Side-chain substitutions at the interface between a nanobody and a DUF5666 protein

The target was a DUF5666 domain-containing protein from Parvularculaceae, and the sequence used may represent a single domain of it. Its modelled binding site consisted mainly of β-strands bearing a mixture of nonpolar and polar side chains, together with loop residues that included both ends of the chain.

Target sequence: MLPPLRGALAVKLTGVSGFTGHGSVHYAAMEQGGVLTVSLSGVAGRRADIFADGERAASIAITNGRASATFSSTKGDKLPALADGAHIDIRQNGDIVLSGVLTRV

The binder was a nanobody (VHH) of 117 residues, with this starting sequence: QLQLVESGGGLVQAGGSLRLSCTASGSAWLMGWFRQGPGKEREFVAVIVVPGDITYYVDSVKGRFTISRDNAKNTLYLQMNSLKSEDTAVYYCAALSDDDPDFSVYWGKGTRVTVSS

In silico complex, binder last:
């Protein structure tokens, strides 16, 4: 039990529609907000958008097929509240390239 | 399996300071300190999200305790200043592994801190 850490959620993202990249998303739900960490590999281009339940949560820069970023609502980032079962997808140019479902760990 | 080993506990007078250490055998994305006082439930003390070093503390320790880590040594620290008798507890290191496909939570065995009046 982790008050004021109200929960930890995680997912391994896998490629969709023939995309072969991978991702790892962790979300630490705090009493007063949350912290989202995202790691991507095998994703082309220079940027991607992170969506949660159809809403754009953040944008992440890609260098040499890899990306890593941390977003914190307690540090002023706009993050939607995320819960167990939230659908996470990574989009580029309107296409979903990676997806998965957050589950409580 | 991620292994966590705490050290640095001991006996200290109220108003004193201690630094706890926790060495991890592998990578973690979330690490933290918890404590269990005599006859009490284990309670959250502090957490650090490893990418970005974002920290959060229980209100009773804010301004007195600082969580930090040394990435090169894979070691988590808890600097405890202005210690009070209510800080007496066994302190546990906890971590969520970023390499475990099941996202398991791992715990150390704990290190005892006793604050005397």
């Amino acid at each position: 039990m982790l008050p004021p850490l109200r929960g930890a959620l995680a997912v391994k993202l896998t490629g969709v529609s023939g995309f072969t990249g991978h991702g790892s998303v962790h979300y630490a739900a705090m009493e007063q907000g949350g912290v989202l960490t995202v790691s991507l590999s095998g994703v082309a281009g220079r940027r991607a958008d992170i969506f949660a339940d159809g809403e754009r949560a953040a944008s992440i820069a890609i260098t040499n097929g890899r990306a890593s970023a941390t977003f914190s609502s307690t540090k002023g980032d706009k993050l939607p509240a995320l819960a167990d079962g939230a659908h996470i997808d990574i989009r580029q140019n309107g296409d979903i390239v990676l997806s998965g479902v957050l589950t409580r760990v | 399996q991620l292994q966590l080993v705490e050290s640095g506990g001991g006996l200290v007078q109220a108003g004193g300071s201690l630094r706890l250490s926790c060495t991890a055998s592998g990578s973690a994305w979330l690490m933290g300190w918890f404590r269990q006082g005599p006859g009490k439930e284990r309670e959250f003390v502090a957490v650090i999200v490893v990418p970005g070093d974002i920290t959060y503390y229980v209100d009773s320790v804010k301004g007195r305790f600082t969580i930090s880590r040394d990435n090169a040594k894979n070691t988590l620290y808890l600097q405890m200043n202005s210690l009070k008798s209510e800080d007496t507890a066994v302190y546990y290191c906890a971590a969520l592994s970023d390499d475990d496909p099941d996202f398991s939570v791992y715990w150390g065995k704990g290190t005892r801190v006793t604050v005397s009046s």

Residues were numbered sequentially along each chain, without an antibody numbering scheme. All structures and changes in binding described here were computed, and none was measured. Each mutant was made from the best design so far, termed the incumbent, and compared with it. The starting design, which served as the initial incumbent, could not be placed on the target with confidence.

The first mutant carried P101I, in the binder's third complementarity-determining region (CDR3), and predicted affinity was essentially unchanged. Isoleucine lifted the backbone constraint of proline and added a branched hydrophobic side chain, but neither design had a reliable pose from which to read contacts. The substitution was not kept.

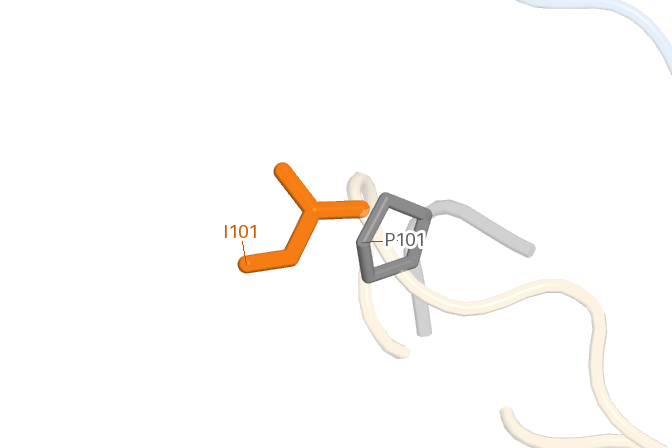
Close-up of P101I, with the old side chain in gray and the new in orange; target residues, blue in these close-ups, were too distant to be drawn here. In every panel, a dashed line is a polar contact in that particular model; the discussion ignores those that don't recur across predictions.

D98W, also in CDR3, left predicted affinity about where it had been. Exchanging a small carboxylate for a large indole was a substantial chemical change, yet the binder's position remained uncertain, and the starting design was retained.

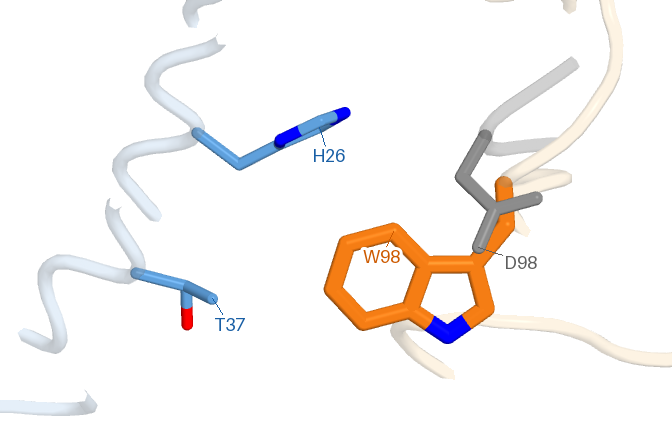
Close-up of D98W with target His26 and Thr37.

With W29P, in CDR1, predicted affinity decreased. Proline removed both a broad aromatic surface and a backbone hydrogen-bond donor, while restricting the shape of the loop. Any of these could have mattered, but no dependable complex was available to distinguish them. The mutant was discarded.

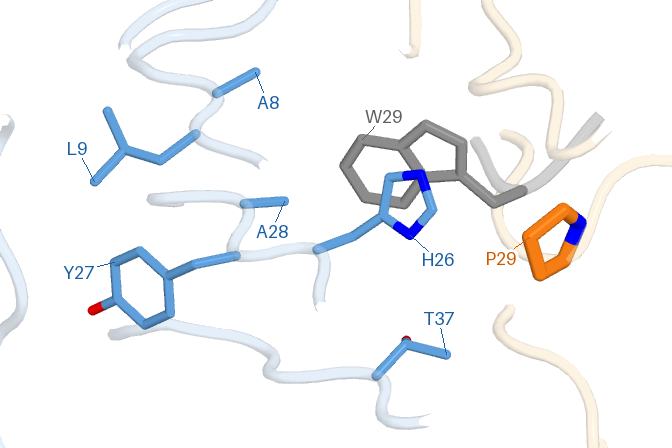
Close-up of W29P with target residues including Ala8, His26, Tyr27 and Ala28.

The next mutant combined L30S, V47A and F103T, and it lowered predicted affinity. Each substitution made a hydrophobic side chain smaller, in CDR1, the framework just before CDR2, and CDR3, respectively. Lost nonpolar packing was therefore a plausible cause, although the pose was unresolved and the effects could not be separated. None was carried forward.

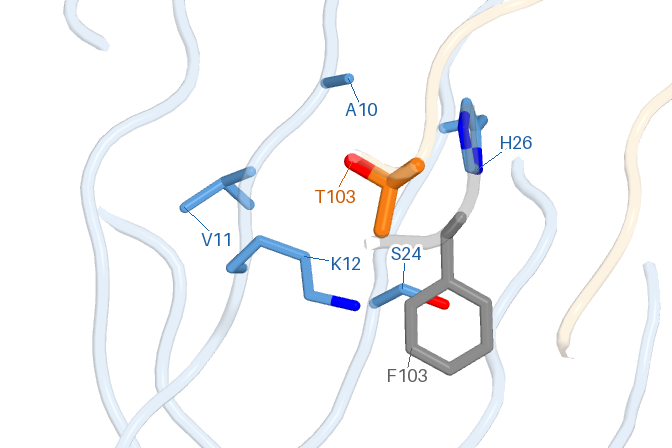
Close-up of F103T, with the old binder laid onto the new pose, showing target Ala10, Val11, Lys12, Ser24 and His26.

V49Y, in CDR2, made no appreciable difference to predicted affinity. Tyrosine offered greater reach and a hydroxyl group, but the mutant was no more settled on the target than its parent, so binder Val49 stayed.

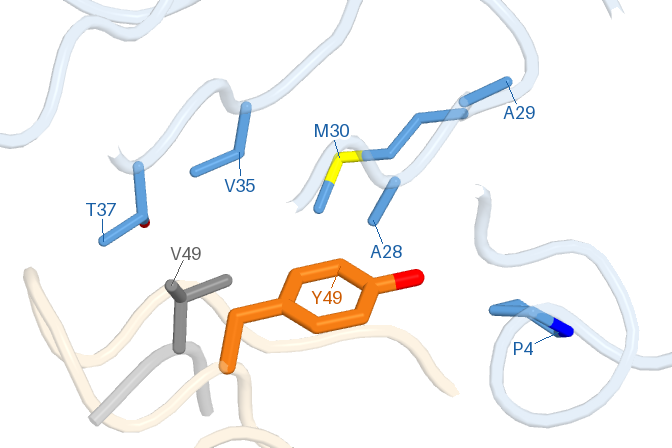
Close-up of V49Y with target residues including Ala28, Met30, Val35 and Thr37.

Predicted affinity held roughly level with F103A. The aromatic ring at this CDR3 position thus appeared dispensable in the starting background, though no trustworthy contacts were available to show why. The incumbent did not change.

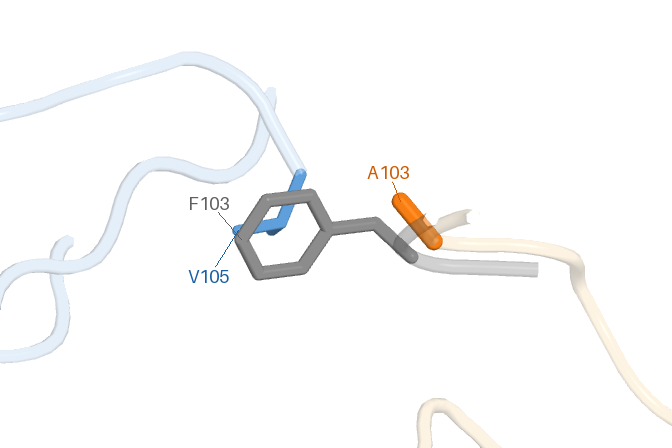
Close-up of F103A, with the old binder superimposed on the new pose, showing target Val105.

Pairing W29L with F103M decreased predicted affinity. Both substitutions replaced aromatic rings with smaller hydrophobic side chains, and the binding orientation again remained in doubt. Together with W29P, the result suggested a preference for tryptophan at binder position 29, although the methionine could also have contributed. The pair was dropped.

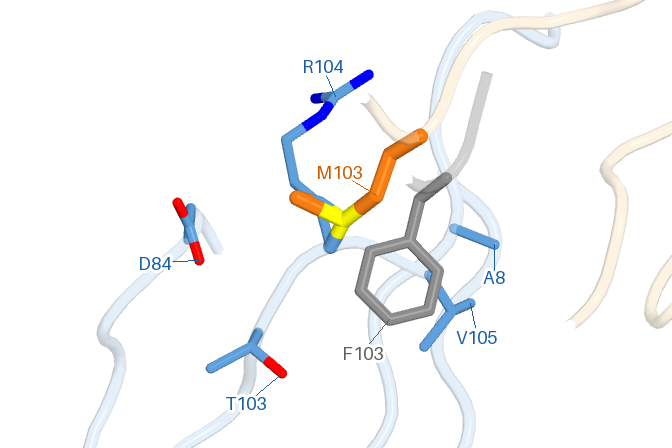
Close-up of F103M, with the old binder laid onto the new pose, showing target Ala8, Asp84, Thr103, Arg104 and Val105.

W29L was then combined with L96F, near the start of CDR3, and predicted affinity fell. No convincing pose emerged to explain the decrease. Every mutant lacking binder Trp29 had so far fared worse, but a separate cost from Phe96 could not be excluded. The starting design remained the incumbent.

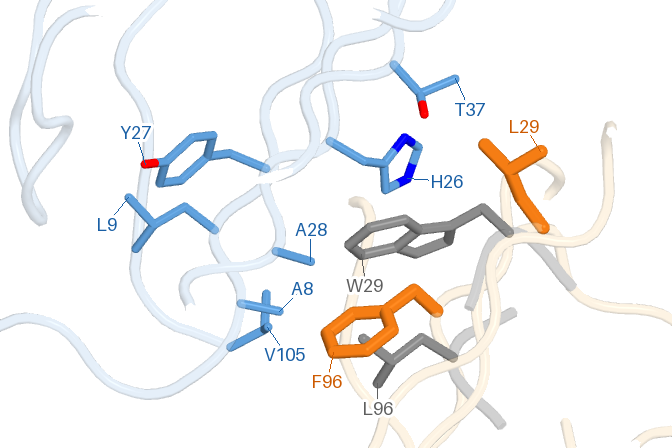
Close-up of W29L and L96F with target residues including Ala8, His26, Tyr27, Ala28 and Val105.

P51L, in CDR2, increased predicted affinity. Whereas the proline-containing binder had lacked a defined orientation, the mutant adopted one in which Leu51 rested against target Thr37 and formed a backbone hydrogen bond to target Thr70. Leucine has the backbone NH that proline lacks and permits more backbone conformations, either of which might have helped the loop meet the target strand. Its side chain could also cover the methyl group of threonine. This mutant became the incumbent.

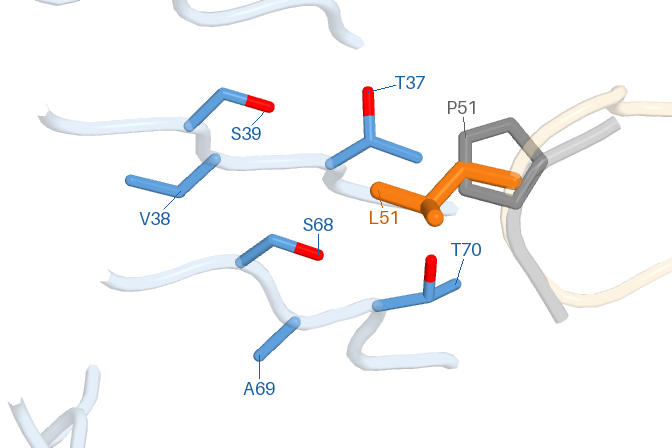
Close-up of P51L with target residues including Thr37, Ser68, Ala69 and Thr70.

On that background, Y56F and F103A together raised predicted affinity. Binder Tyr56, just after CDR2, had contacted target Met30 and Val35; phenylalanine preserved those contacts and added target Gln32 and Thr74. Removing the hydroxyl may have let the ring sit more comfortably on the nonpolar methionine and valine. Binder Phe103 had lain against target Ala10, Val11, Lys12 and Val105, whereas alanine only grazed the last of these. The pair thus improved the design despite lost contacts at position 103, and neither substitution could be credited alone. Both were kept.

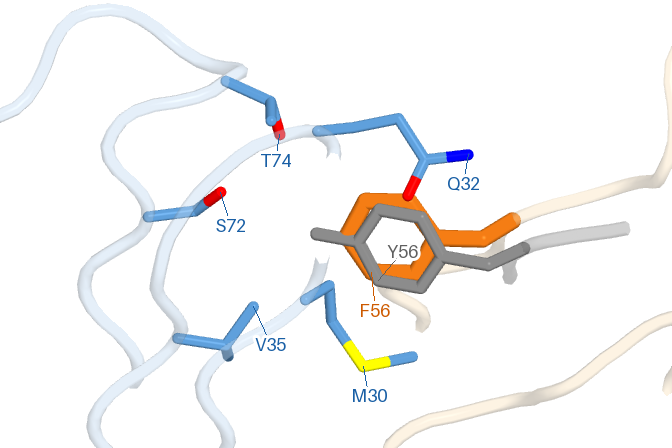
Close-up of Y56F with target Met30, Gln32, Val35, Ser72 and Thr74.

Three CDR3 substitutions, D98E, P101I and D102Y, jointly produced an increase in predicted affinity. Binder Asp98 had made marginal contact with target Lys12 and His26, and Glu98 merely brushed the histidine. Neither residue at position 102 had a persistent partner in this comparison. The clearest change was at position 101, where proline had made no lasting contact but isoleucine packed against target Ala10, Val11 and Lys12. Elsewhere, binder Trp29 gained a hydrogen bond to target His26, while binder Leu51 lost contact with target Ser68.

Binder Ile101 now covered residues previously contacted by Phe103, where alanine, valine and the hydrocarbon portion of lysine suited a nonpolar partner. Removal of that ring may have made room for it, which would be consistent with the neutral result of P101I in the starting design. The other differences between those mutants left this uncertain. All three substitutions passed into the incumbent.

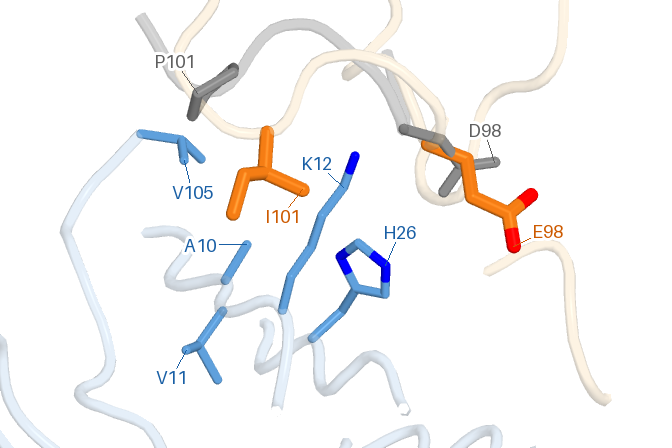
Close-up of P101I and D98E with target Ala10, Val11, Lys12, His26 and Val105.

With L96Y, predicted affinity increased. Leucine had only just reached target Ala8 and Val105, whereas tyrosine packed against both. Further contacts appeared between binder Leu30 and target Ala28, binder Leu51 and target Ser68, and binder Tyr102 and target Lys12. The longer aromatic side chain probably filled space over two small nonpolar residues and helped seat the wider interface. No hydrogen bond to the target was evident for its hydroxyl. Tyr96 was carried forward.

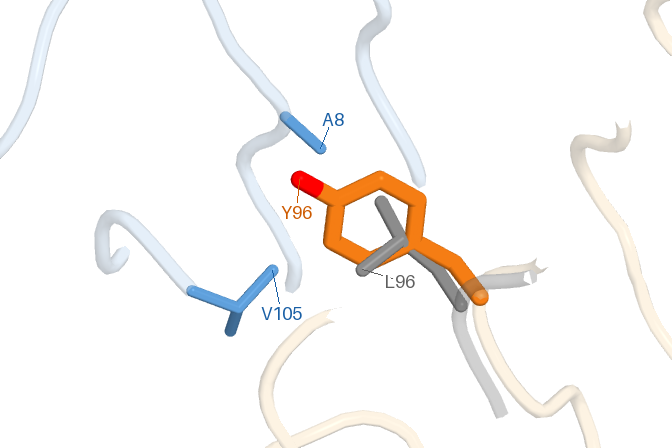
Close-up of L96Y with target Ala8 and Val105.

The mutant bearing L51V and Y102V showed a large decrease in predicted affinity. Binder Val51 preserved leucine's contacts with target Thr37 and Ala69 and the backbone hydrogen bond to Thr70, but no longer reached Ser68. In the incumbent, binder Tyr102 lay against target Val11 and Lys12 and hydrogen-bonded to the Lys12 backbone; valine maintained none of these interactions. Binder Leu30, Ile54 and Ile101 also lost contact with target Ala28, Val35 and Ala10, respectively, although binder Tyr96 gained target Leu5. The short, β-branched valines apparently loosened the interface in several places. The local loss was greater at position 102, but the penalty could not be apportioned, and both substitutions were rejected.

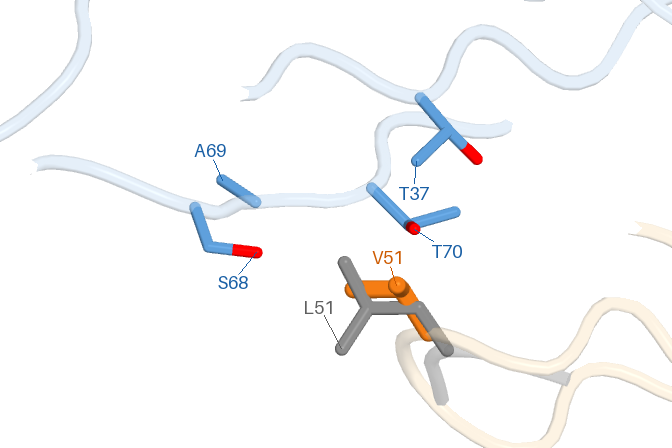
Close-up of L51V with target Thr37, Ser68, Ala69 and Thr70.

V50I left predicted affinity practically unaltered. Neither side chain at this CDR2 position engaged the target consistently, so the extra carbon presumably had nothing to add to the interface. The incumbent retained Val50.

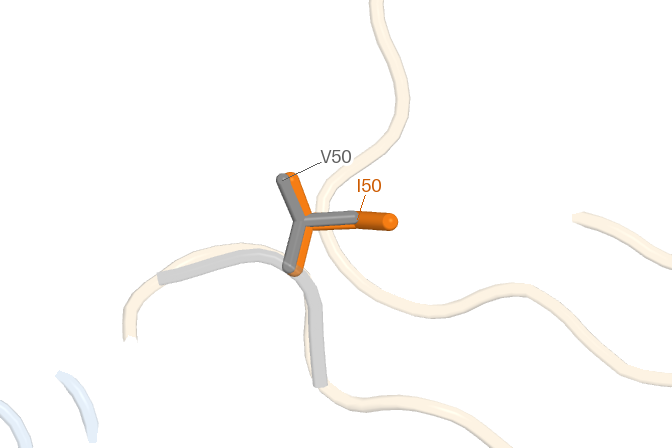
Close-up of V50I, with no target residue near enough to be drawn.

When W29I and Y96I were introduced together, predicted affinity decreased sharply. Binder Trp29 had spanned target Ala8, His26, Tyr27 and Ala28 and hydrogen-bonded to the histidine, while binder Tyr96 had covered target Ala8 and Val105. With isoleucine at both positions, the binder could no longer be placed reliably. Hydrophobicity alone thus seemed insufficient around target Ala8, where broad, flat rings may have been needed. This reading agreed with the earlier replacements of Trp29 and with L96Y, although the individual costs remained unknown. The mutant was set aside.

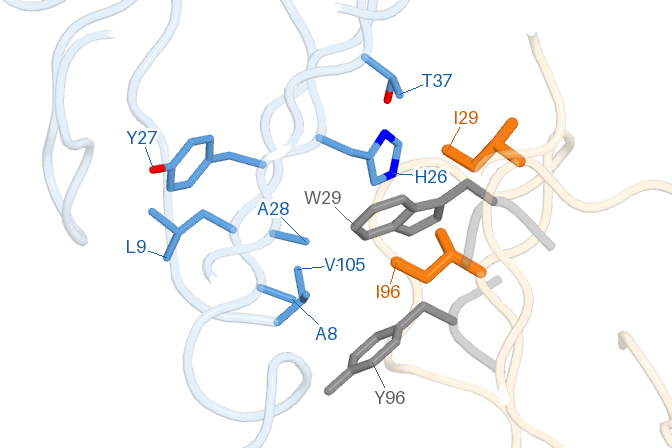
Close-up of W29I and Y96I with target residues including Ala8, His26, Tyr27, Ala28 and Val105.

V105M, near the end of the binder's CDR3, increased predicted affinity. Valine had made no sustained contact, and the longer, more flexible methionine came into light contact with target Leu5. The pairing was chemically compatible, but so slight a contact did not fully explain the gain. The mutant replaced the incumbent.

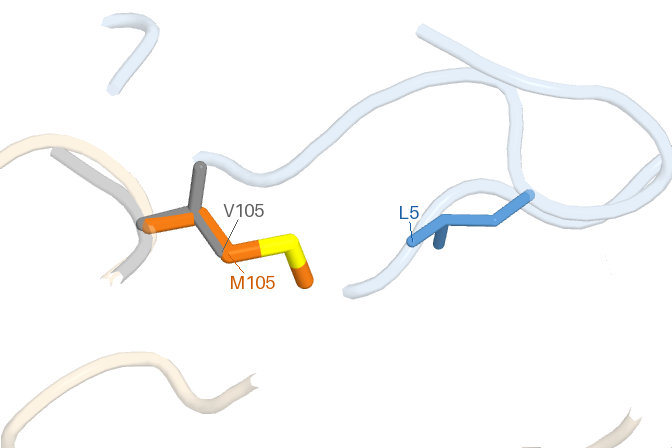
Close-up of the binder substitution V105M with target Leu5.

W29Y, I54E and I101V, one in each CDR, together lowered predicted affinity by a wide margin. Binder Tyr29 still lay against target His26 but lost tryptophan's hydrogen bond and its contacts with target Ala8, Tyr27 and Ala28. Binder Ile54 had touched target Val35 and Lys75; glutamate kept the lysine contact and exchanged the valine for hydrogen bonds to target Ser72 and Thr74. Binder Val101 retained target Ala10, Lys12 and His26 but fell short of Val11. In addition, the backbone hydrogen bond between binder Leu51 and target Thr70 disappeared, while binder Val58 gained contact with target Met1. The new polar interactions probably failed to repay the lost packing and the cost of stripping water from a carboxylate, though no single substitution could be blamed. None was kept.

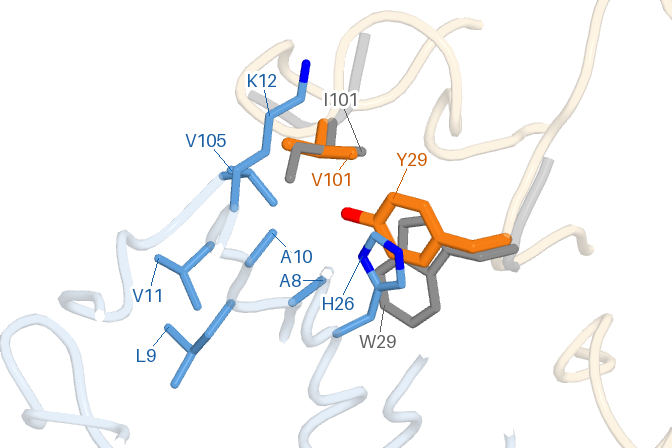
Close-up of I101V and W29Y with target residues including Ala8, Ala10, Val11, Lys12 and His26.

The best design overall carried P51L, Y56F, L96Y, D98E, P101I, D102Y, F103A and V105M. Its predicted affinity was far higher than that of the starting design, and its interface was modelled with confidence.

Final sequence: QLQLVESGGGLVQAGGSLRLSCTASGSAWLMGWFRQGPGKEREFVAVIVVLGDITFYVDSVKGRFTISRDNAKNTLYLQMNSLKSEDTAVYYCAAYSEDDIYASMYWGKGTRVTVSS

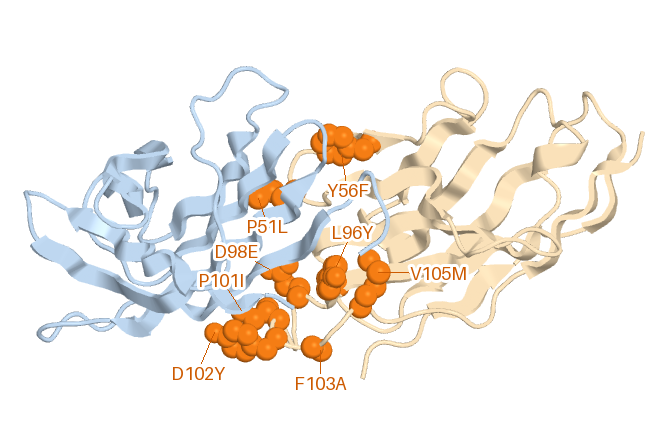
The whole final complex, with the target in pale blue, the binder in pale orange and the side chains that differ from the start as orange spheres.

Taken together, the predictions favored large aromatic side chains around target Ala8. Binder Trp29 covered that residue and the target strand from His26 to Ala28, with a hydrogen bond to the histidine, and binder Tyr96 bridged target Ala8 and Val105. Along target Ala10 to Lys12, the favored combination was hydrophobic Ile101 and aromatic Tyr102 in the binder, followed by a small residue at position 103. The tyrosine hydrogen-bonded to the backbone of target Lys12 and also reached target Thr103. These preferences at positions 101 to 103 rested on grouped substitutions, whereas the benefit of methionine at binder position 105 was isolated but poorly explained.

In and around CDR2, the predictions favored leucine at binder position 51, long enough to reach target Thr37, Ser68 and Ala69 while its backbone bonded to Thr70. Nonpolar binder residues Val47, Val49, Ile54 and Phe56 together covered target Met30 and Val35. Binder Leu30, Phe34, Arg42 and Phe44 met the target's N-terminal segment, although the latter three were never varied. The models disfavored replacing binder Trp29, retaining proline at position 51, and combinations that shortened the side chains at positions 51, 96, 101 or 102 or placed a charge at position 54. Overall, they favored broad, close-fitting nonpolar coverage of the target's strands, supported by a few well-placed hydrogen bonds.